# Fitting an antibody to a CRM domain

A lone tyrosine sits in a loop between two helices of the target, a CRM domain-containing protein from Desulfurococcaceae. It is the only aromatic residue in a site that also includes nonpolar side chains, several glutamates and a loop rich in glycine and asparagine. The binder is an antibody Fv. All structures and binding effects described here are computed, not measured.

Target sequence: MRKKERKVGEVLSEPARVRLGKNGINENVLNEIKRHLDEEKIIKVKVLKSLIKMGYEVNQVAEEVASALNAEIIDVRGHTFTLRSKPKRS

Starting design: VH: QVQLQQWGAGLLKPSETLSLTCGVYGESVRRSLRSWVRQPPGKRLEWIGEINLKGSPTYHPSLKSRVTISLDMSKNQFSLNLTSVTAADTAVYFCARSSLFIGFALDPWGQGTLVTVSS VL: DIQMTQSPSFVSASVGDRVTITCRASQGIPNNLAWYQQKPGKAPKLVIYAASKLASGVPSRFSGSGSGTEFTLTISSLQPEDFATYYCQHFDGKYSFGQGTKLEIK

Predicted structure:
């Protein structure tokens, strides 16, 4: 069942769906992000202060998550980033 | 592929300072957390401490008063100093990388350095 | 602090056997648990991370499972190169290692 694509403005005004913190990123976290991308095409992710204090930069984390999931970064602001599913070529 | 290679003196007298260096190849030393772990002969792995991407360390409480972990970004290295060594500090010492994307598991490890504290 | 306790401490097994090693945490933890293989004179090698994810280059006969306070490492068909000591490890801002399980040939 394919869900209707959400508007970018709607997603950007809501709280992040997934939070990245002191436990790191693992298969469960990546699968949760992928599930939202598959179902809703867009997801906002928050990088918690525990990671910022370690020296992680939000844009760097966003690039690595996007690469791992083959997704597009459409917004980076504050301690959040927003990903969108890439269009399928075929 | 990230690789770690470590070096330093392996034979010390009591009261000397242990000093080991780990070179990081294939990424910037600031890309991941960096840890030191030791293993006394025949015993379990014992975490010593780590240094984060900003150069701020966290140490095991039992060693905190004697240990210093540092980054050298110009050489892409990190180091371990342990002061006032005794026979109880005899162990194989390993450097290791902790990555966000493997849940902070340790991979890769350096090759290990046997440090023996003798009289 | 979270204590990691492995059982058994020692396994004697034959090539081809199925072996299961258990790691128990003193309280519930996220599934950011790792397993390492260590041979004498060598550095530990990551086998499993995130409780169940196979590390790069590790044969598929290795698997991990579990959640909460109990985690397992399973080798489905033991090979000669699998005889080693195995350690579990948890990270919560500090690293905690189990005491190890030595796997020896029968």
């Amino acid at each position: 069942m394919r869900k209707k694509e959400r508007k970018v403005g709607e997603v950007l005004s809501e709280p992040a769906r997934v939070r990245l913190g002191k436990n790191g990123i693992n298969e469960n976290v990546l699968n949760e992000i992928k599930r939202h991308l598959d179902e809703e095409k867009i997801i906002k992710v928050k990088v918690l202060k525990s990671l910022i204090k370690m020296g992680y930069e939000v844009n760097q984390v966003a690039e690595e998550v996007a690469s791992a999931l083959n997704a597009e970064i459409i917004d980076v602001r504050g301690h959040t980033f927003t990903l969108r599913s890439k269009p399928k070529r075929s | 592929q990230v690789q770690l290679q470590q070096w330093g003196a392996g034979l010390l007298k009591p009261s000397e300072t242990l000093s080991l260096t780990c070179g990081v190849y294939g990424e910037s030393v600031r890309r991941s957390l960096r840890s030191w772990v030791r293993q006394p002969p025949g015993k379990r792995l014992e975490w010593i401490g780590e240094i984060n991407l900003k150069g701020s360390p966290t140490y095991h409480p039992s060693l905190k008063s004697r240990v210093t972990i540092s980054l050298d970004m110009s050489k892409n290295q990190f180091s371990l100093n342990l002061t006032s060594v005794t026979a109880a500090d005899t162990a194989v010492y390993f450097c290791a990388r902790s990555s966000l994307f493997i849940g902070f598991a340790l991979d890769p490890w350096g090759q290990g350095t046997l440090v023996t504290v003798s009289s | 602090d979270i204590q990691m306790t492995q059982s058994p401490s020692f396994v004697s097994a034959s090539v081809g056997d199925r072996v299961t090693i258990t790691c128990r945490a003193s309280q519930g933890i996220p599934n950011n648990l790792a397993w390492y293989q260590q041979k004498p004179g060598k550095a530990p090698k990551l086998v499993i991370y995130a409780a169940s994810k196979l590390a790069s280059g590790v044969p598929s006969r290795f698997s991990g499972s579990g959640s909460g306070t109990e985690f397992t490492l399973t080798i489905s068909s033991l090979q000669p190169e699998d005889f080693a000591t195995y350690y579990c490890q948890h990270f919560d801002g500090k690293y905690s290692f189990g005491q190890g399980t030595k796997l020896e040939i029968k």

Binder residues are prefixed H: (heavy chain) or L: (light chain) and numbered sequentially along each chain; target residues have no prefix. Each mutant is made from and compared with the template, the best design so far.

## Mutant 1

Q: H:L53, in CDR-H2, rests against G55 and Y56 and forms a backbone hydrogen bond with M54. What does H:L53P do?

A: It is predicted to be tolerated, without gain, so the template stays. Proline keeps the packing but loses the hydrogen bond, and some CDR-H3 contacts disappear. Nonpolar contact may matter more here than that bond.

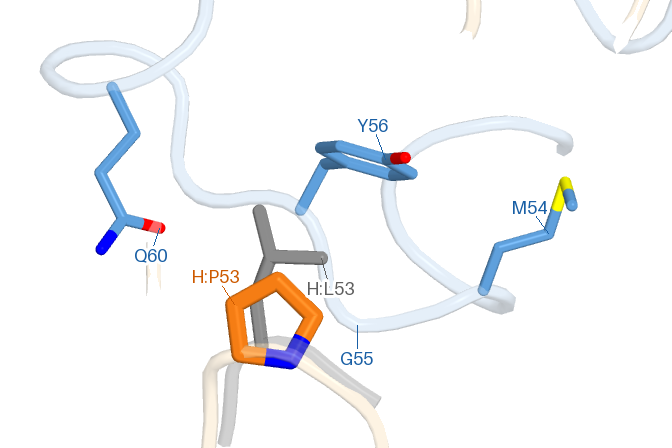
H:L53P near M54, G55 and Y56, with the old binder laid onto the new pose (old side chain gray, new orange, target blue). Each close-up shows one of several predicted models, with close polar atoms joined by dashes; the text goes by what most predictions agree on, which may be fewer bonds.

## Mutant 2

Q: H:K54 touches G55. H:L100, in CDR-H3, nestles among G24, I25, L51 and Y56, bonding to the I25 backbone. How does H:K54G + H:L100Y fare?

A: The pair is expected to reduce affinity and is dropped. No reliable pose emerges. Tyrosine may be too bulky for the leucine's niche, but the two effects cannot be separated.

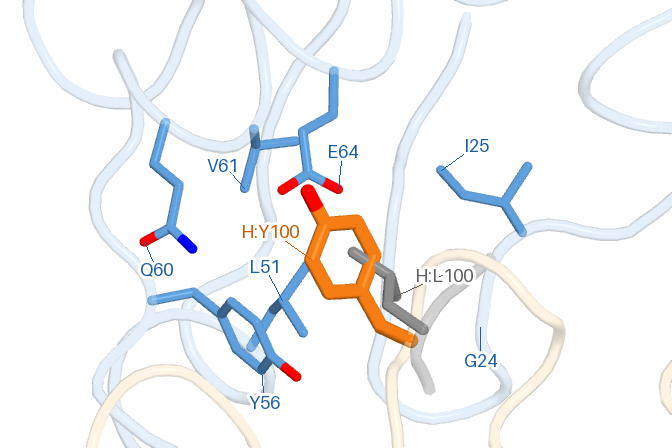
H:L100Y with target residues including G24, I25, L51 and Y56.

## Mutant 3

Q: H:S98, in CDR-H3, has no lasting target contact, and L:K53, in CDR-L2, grazes E27. What comes of H:S98E + L:K53F?

A: The pair is predicted to be advantageous and enters the template. The phenylalanine lies against E27 and N28, while the glutamate just reaches Y56. H:L33 gains contact with M54, and L:P30 leaves N23. The ring's broader surface plausibly helps, though neither replacement is tested alone.

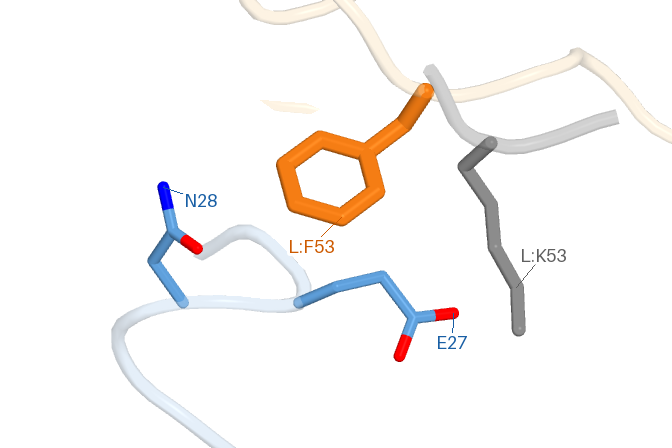
L:K53F beside E27 and N28.

## Mutant 4

Q: H:G103, in CDR-H3, hydrogen-bonds to I25, backbone to backbone. What follows from H:G103S?

A: It is predicted to be very damaging and is discarded. The complex has no dependable pose. Perhaps even a small side chain disturbs the loop's close approach to the target.

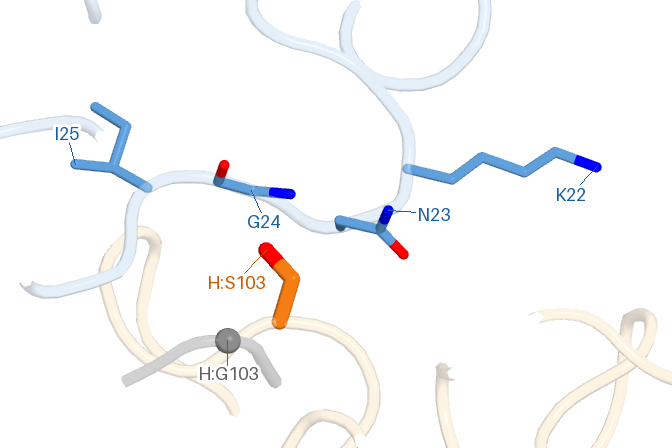
H:G103S with K22, N23, G24 and I25.

## Mutant 5

Q: H:L53 still bonds to the M54 backbone and covers G55 and Y56. What about H:L53N?

A: This is a poorer predicted binder, so leucine stays. The pose shifts, and the asparagine meets Q60 through packing and a backbone hydrogen bond. New contacts form elsewhere, but the salt bridge from H:R31 to E64 and packing around M54 are lost. A polar side chain seems less suited to holding CDR-H2 in place.

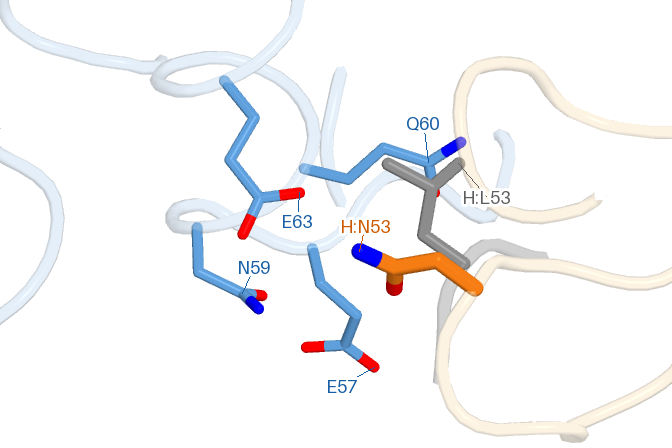
H:L53N near E57, N59, Q60 and E63, with the old binder laid onto the new pose.

## Mutant 6

Q: H:F101, in CDR-H3, presses against I25, E64 and V65, and L:F53 against E27 and N28. What is the effect of H:F101H + L:F53Q?

A: The combination is predicted to be harmful and is not kept. Histidine only brushes I25, N26 and E64, and glutamine retains E27 alone. Both polar replacements give up packing, so either could be responsible.

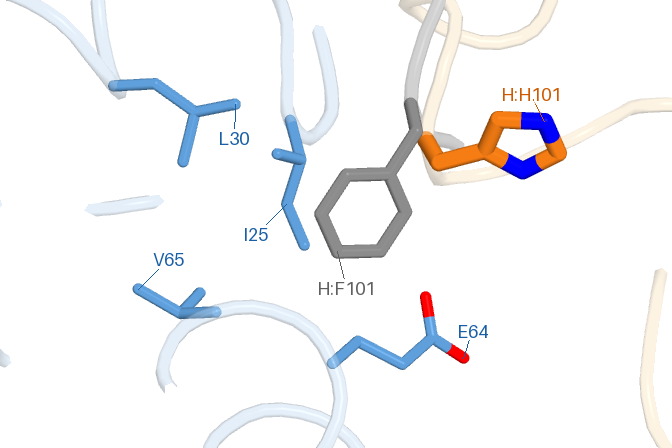
H:F101H among I25, L30, E64 and V65.

## Mutant 7

Q: H:L33, in CDR-H1, contacts M54 and Y56. How does H:L33F compare?

A: It is a far poorer predicted binder and is set aside. The ring meets G55 and Y56 in a shifted pose, while H:N52 and H:L53 lose their hold on M54. The extra bulk probably pushes CDR-H2 out of position.

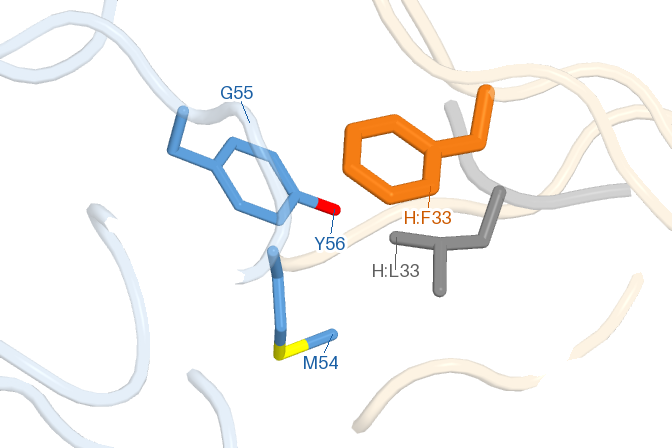
H:L33F beside M54, G55 and Y56.

## Mutant 8

Q: H:N52, in CDR-H2, touches M54 and bonds to the backbone of target K53. H:L100 sits among G24, I25, L51 and Y56. What does H:N52S + H:L100I do?

A: It is expected to reduce affinity sharply, leaving the template unchanged. The binder shifts, and serine makes no stable contact. Isoleucine trades G24, L51 and the I25 hydrogen bond for V61 and E64. Branching near the backbone may fit badly, although the shorter serine could also contribute.

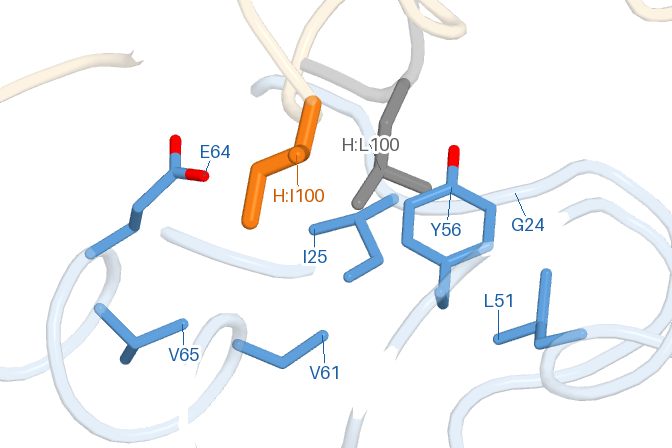
H:L100I with target residues including I25, Y56, V61 and E64.

## Mutant 9

Q: H:L53 lies along M54, G55 and Y56. What happens with H:L53E?

A: The replacement is predicted to be very harmful and is rejected. No trustworthy pose is found. A carboxylate is probably costly to bury here, and nearby E57 may repel it.

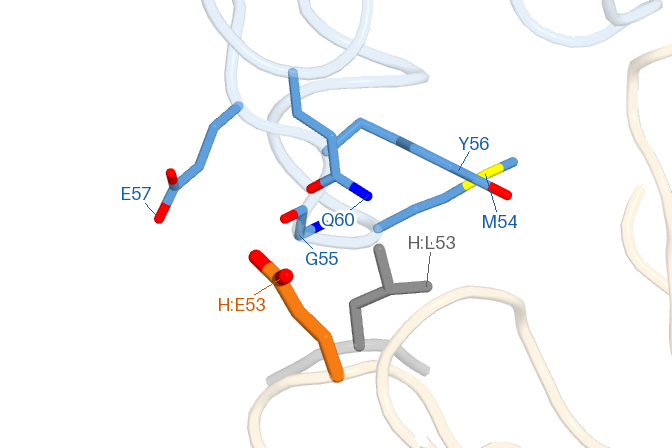
H:L53E laid onto the earlier design's pose, near M54, G55, Y56 and E57.

## Mutant 10

Q: H:F104, in CDR-H3, spans K22, N23, G24, L51, M54 and Y56. How does H:F104S fare?

A: Affinity is expected to fall, so phenylalanine remains. Serine holds none of those contacts, although H:R31 gains some with Q60. Serine appears too small to bridge the two stretches of the target.

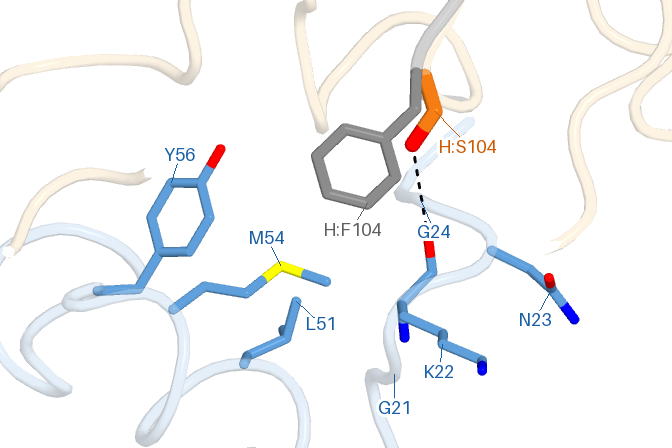
H:F104S with the G21 to G24 loop, L51, M54 and Y56.

## Mutant 11

Q: H:I102, in CDR-H3, shares a backbone hydrogen bond with I25. What comes of H:I102V?

A: It is predicted to be helpful and joins the template. Valine only skims I25, and L:A50 loses contact with N26. These contacts do not explain the gain.

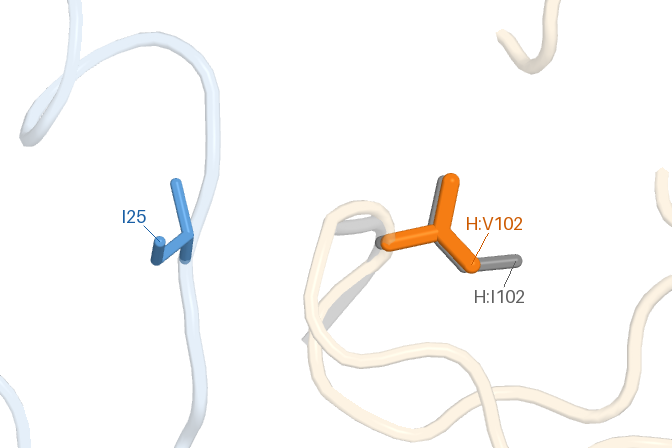
H:I102V beside I25.

## Mutant 12

Q: H:F104 links K22, N23 and G24 with L51, M54 and Y56. What about H:F104L?

A: This mutant is a poorer predicted binder and is dropped. Leucine keeps K22, G24, M54 and Y56 but misses N23 and L51. Hydrophobicity alone seems insufficient without the reach of the flat ring.

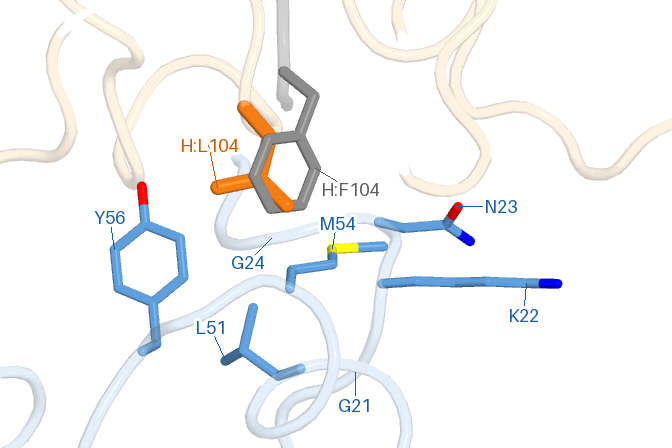
H:F104L with the G21 to G24 loop, L51, M54 and Y56.

## Mutant 13

Q: H:S99, in CDR-H3, makes no persistent contact with the target. What does H:S99D do?

A: It is predicted to be highly damaging, so serine stays. There is no reliable pose to explain why. A second negative charge beside H:E98 might distort the loop.

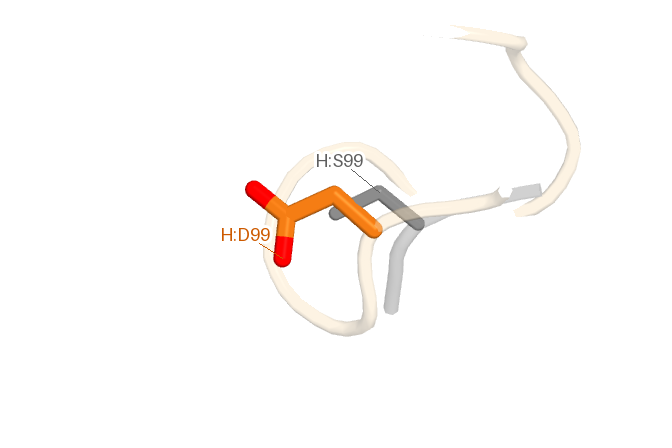
H:S99D, with no target residue close enough to draw.

## Mutant 14

Q: H:F104 reaches from the K22 to G24 stretch across to L51, M54 and Y56, while L:F53 covers N26, E27 and N28. How does H:F104H + L:F53M compare?

A: It is a much poorer predicted binder and is discarded. Histidine bonds to the K22 and G24 backbones but loses L51 and Y56, and methionine merely grazes E27. The bond from H:G103 to I25 also goes. New polar bonds apparently cannot offset these losses, though each replacement's share is unknown.

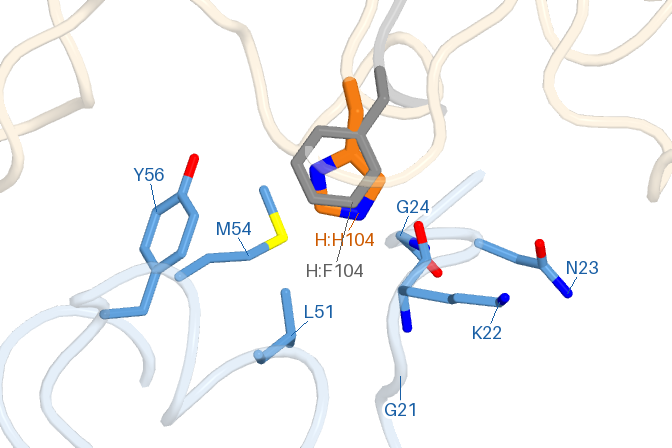
H:F104H with the G21 to G24 loop, L51, M54 and Y56.

## Mutant 15

Q: L:F91, in CDR-L3, has no consistent target contact. What follows from L:F91Y?

A: It is expected to enhance affinity, and this mutant becomes the template. Tyrosine makes no lasting contact either, so any benefit is presumably indirect, perhaps through support of neighbouring loops.

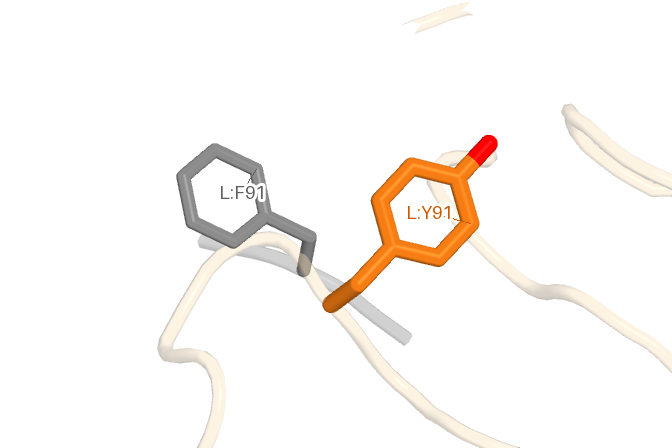
L:F91Y, with no target residue close enough to draw.

## Mutant 16

Q: H:G103 bonds to the I25 backbone. Framework residue L:Y49 leans on N26 and bonds to the E27 backbone. What is the effect of H:G103S + L:Y49K?

A: The pair is predicted to be damaging and is not kept. Serine retains the I25 bond and adds bonds to N26 and the N23 backbone, while lysine loses the tyrosine's contacts. That loss may be costly, but serine alone fares badly in mutant 4, so either could contribute.

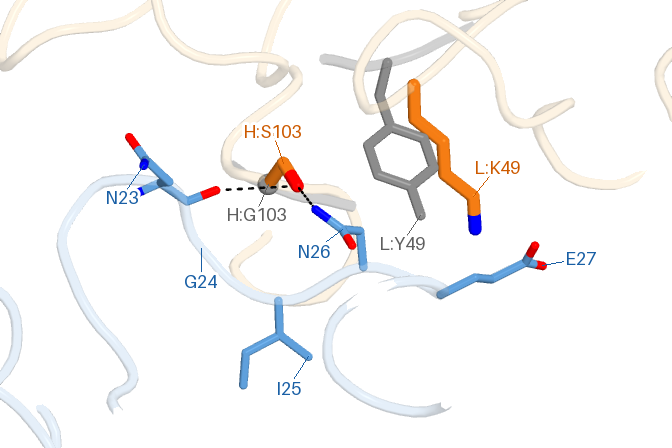
H:G103S + L:Y49K along target residues N23 to E27.

## Mutant 17

Q: H:G103 still pairs with the I25 backbone. What happens with H:G103P?

A: A large drop in affinity is expected, and glycine stays. Proline only brushes K22 and I25, and H:L100 loses its own bond to I25. Proline has no amide hydrogen to donate, and its rigid ring probably disrupts the backbone pairing.

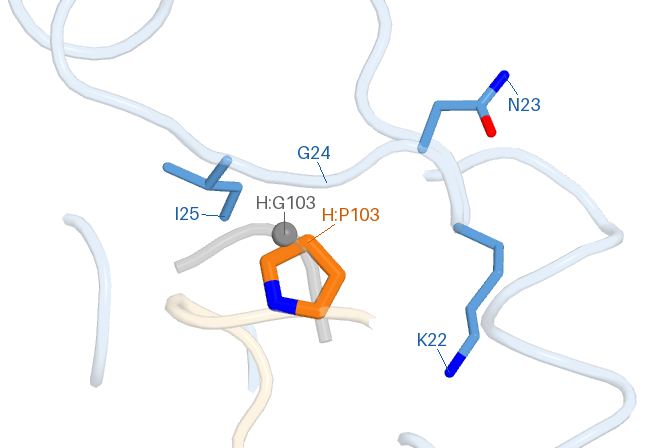
H:G103P with K22, N23, G24 and I25.

## Mutant 18

Q: H:L100 contacts G24, I25, L51 and Y56. How does H:L100V fare?

A: It is predicted to be very harmful and is rejected. Valine keeps G24, Y56 and the I25 backbone bond but no longer packs against I25 or L51, and H:F101 loses L30 and V65. Valine is probably too short to fill the niche.

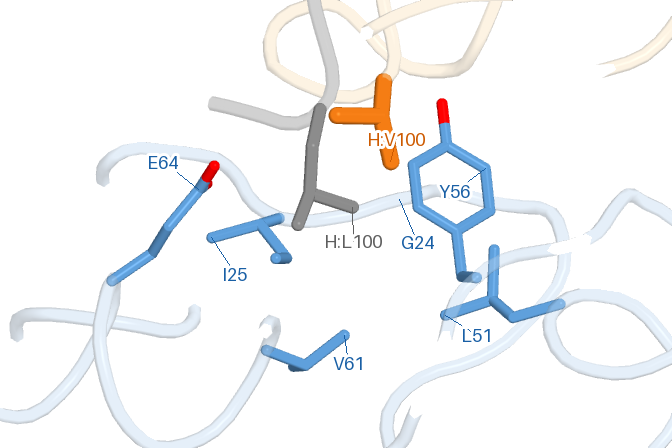
H:L100V with target residues including G24, I25, L51 and Y56.

## The resulting design

The best design is mutant 15, carrying H:S98E + H:I102V + L:K53F + L:F91Y. It is a far better predicted binder than the start, with a confidently modelled interface.

Final design: VH: QVQLQQWGAGLLKPSETLSLTCGVYGESVRRSLRSWVRQPPGKRLEWIGEINLKGSPTYHPSLKSRVTISLDMSKNQFSLNLTSVTAADTAVYFCARESLFVGFALDPWGQGTLVTVSS VL: DIQMTQSPSFVSASVGDRVTITCRASQGIPNNLAWYQQKPGKAPKLVIYAASFLASGVPSRFSGSGSGTEFTLTISSLQPEDFATYYCQHYDGKYSFGQGTKLEIK

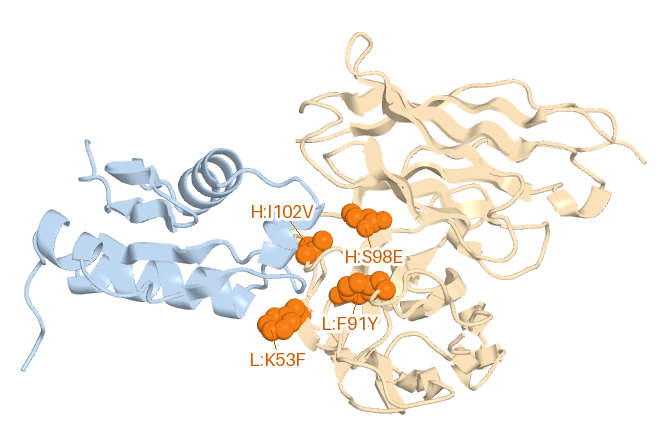
The final complex, with the target pale blue, the binder pale orange and side chains that differ from the start as orange spheres.

## What this target wants

The predictions favor an interface centred on CDR-H3: leucine at H:100 between I25, L51 and Y56, phenylalanine at H:104 bridging the two target loops, and glycine at H:103 bonding to the I25 backbone. Aromatic rings at H:101, L:49 and L:53 also appear useful, although that evidence comes from paired replacements.

Around M54 to Y56, the predictions favor modest nonpolar side chains, with leucine at H:33 and leucine or proline at H:53. H:R31 forms modelled salt bridges with E63 and E64 but is never varied. Valine at H:102 and tyrosine at L:91 are preferred despite little or no direct contact.

They argue against extra bulk at H:33, polar or acidic residues at H:53, aspartate at H:99, serine or proline at H:103, and smaller side chains at H:100 or H:104. On this surface, added hydrogen bonds are not predicted to make up for lost packing.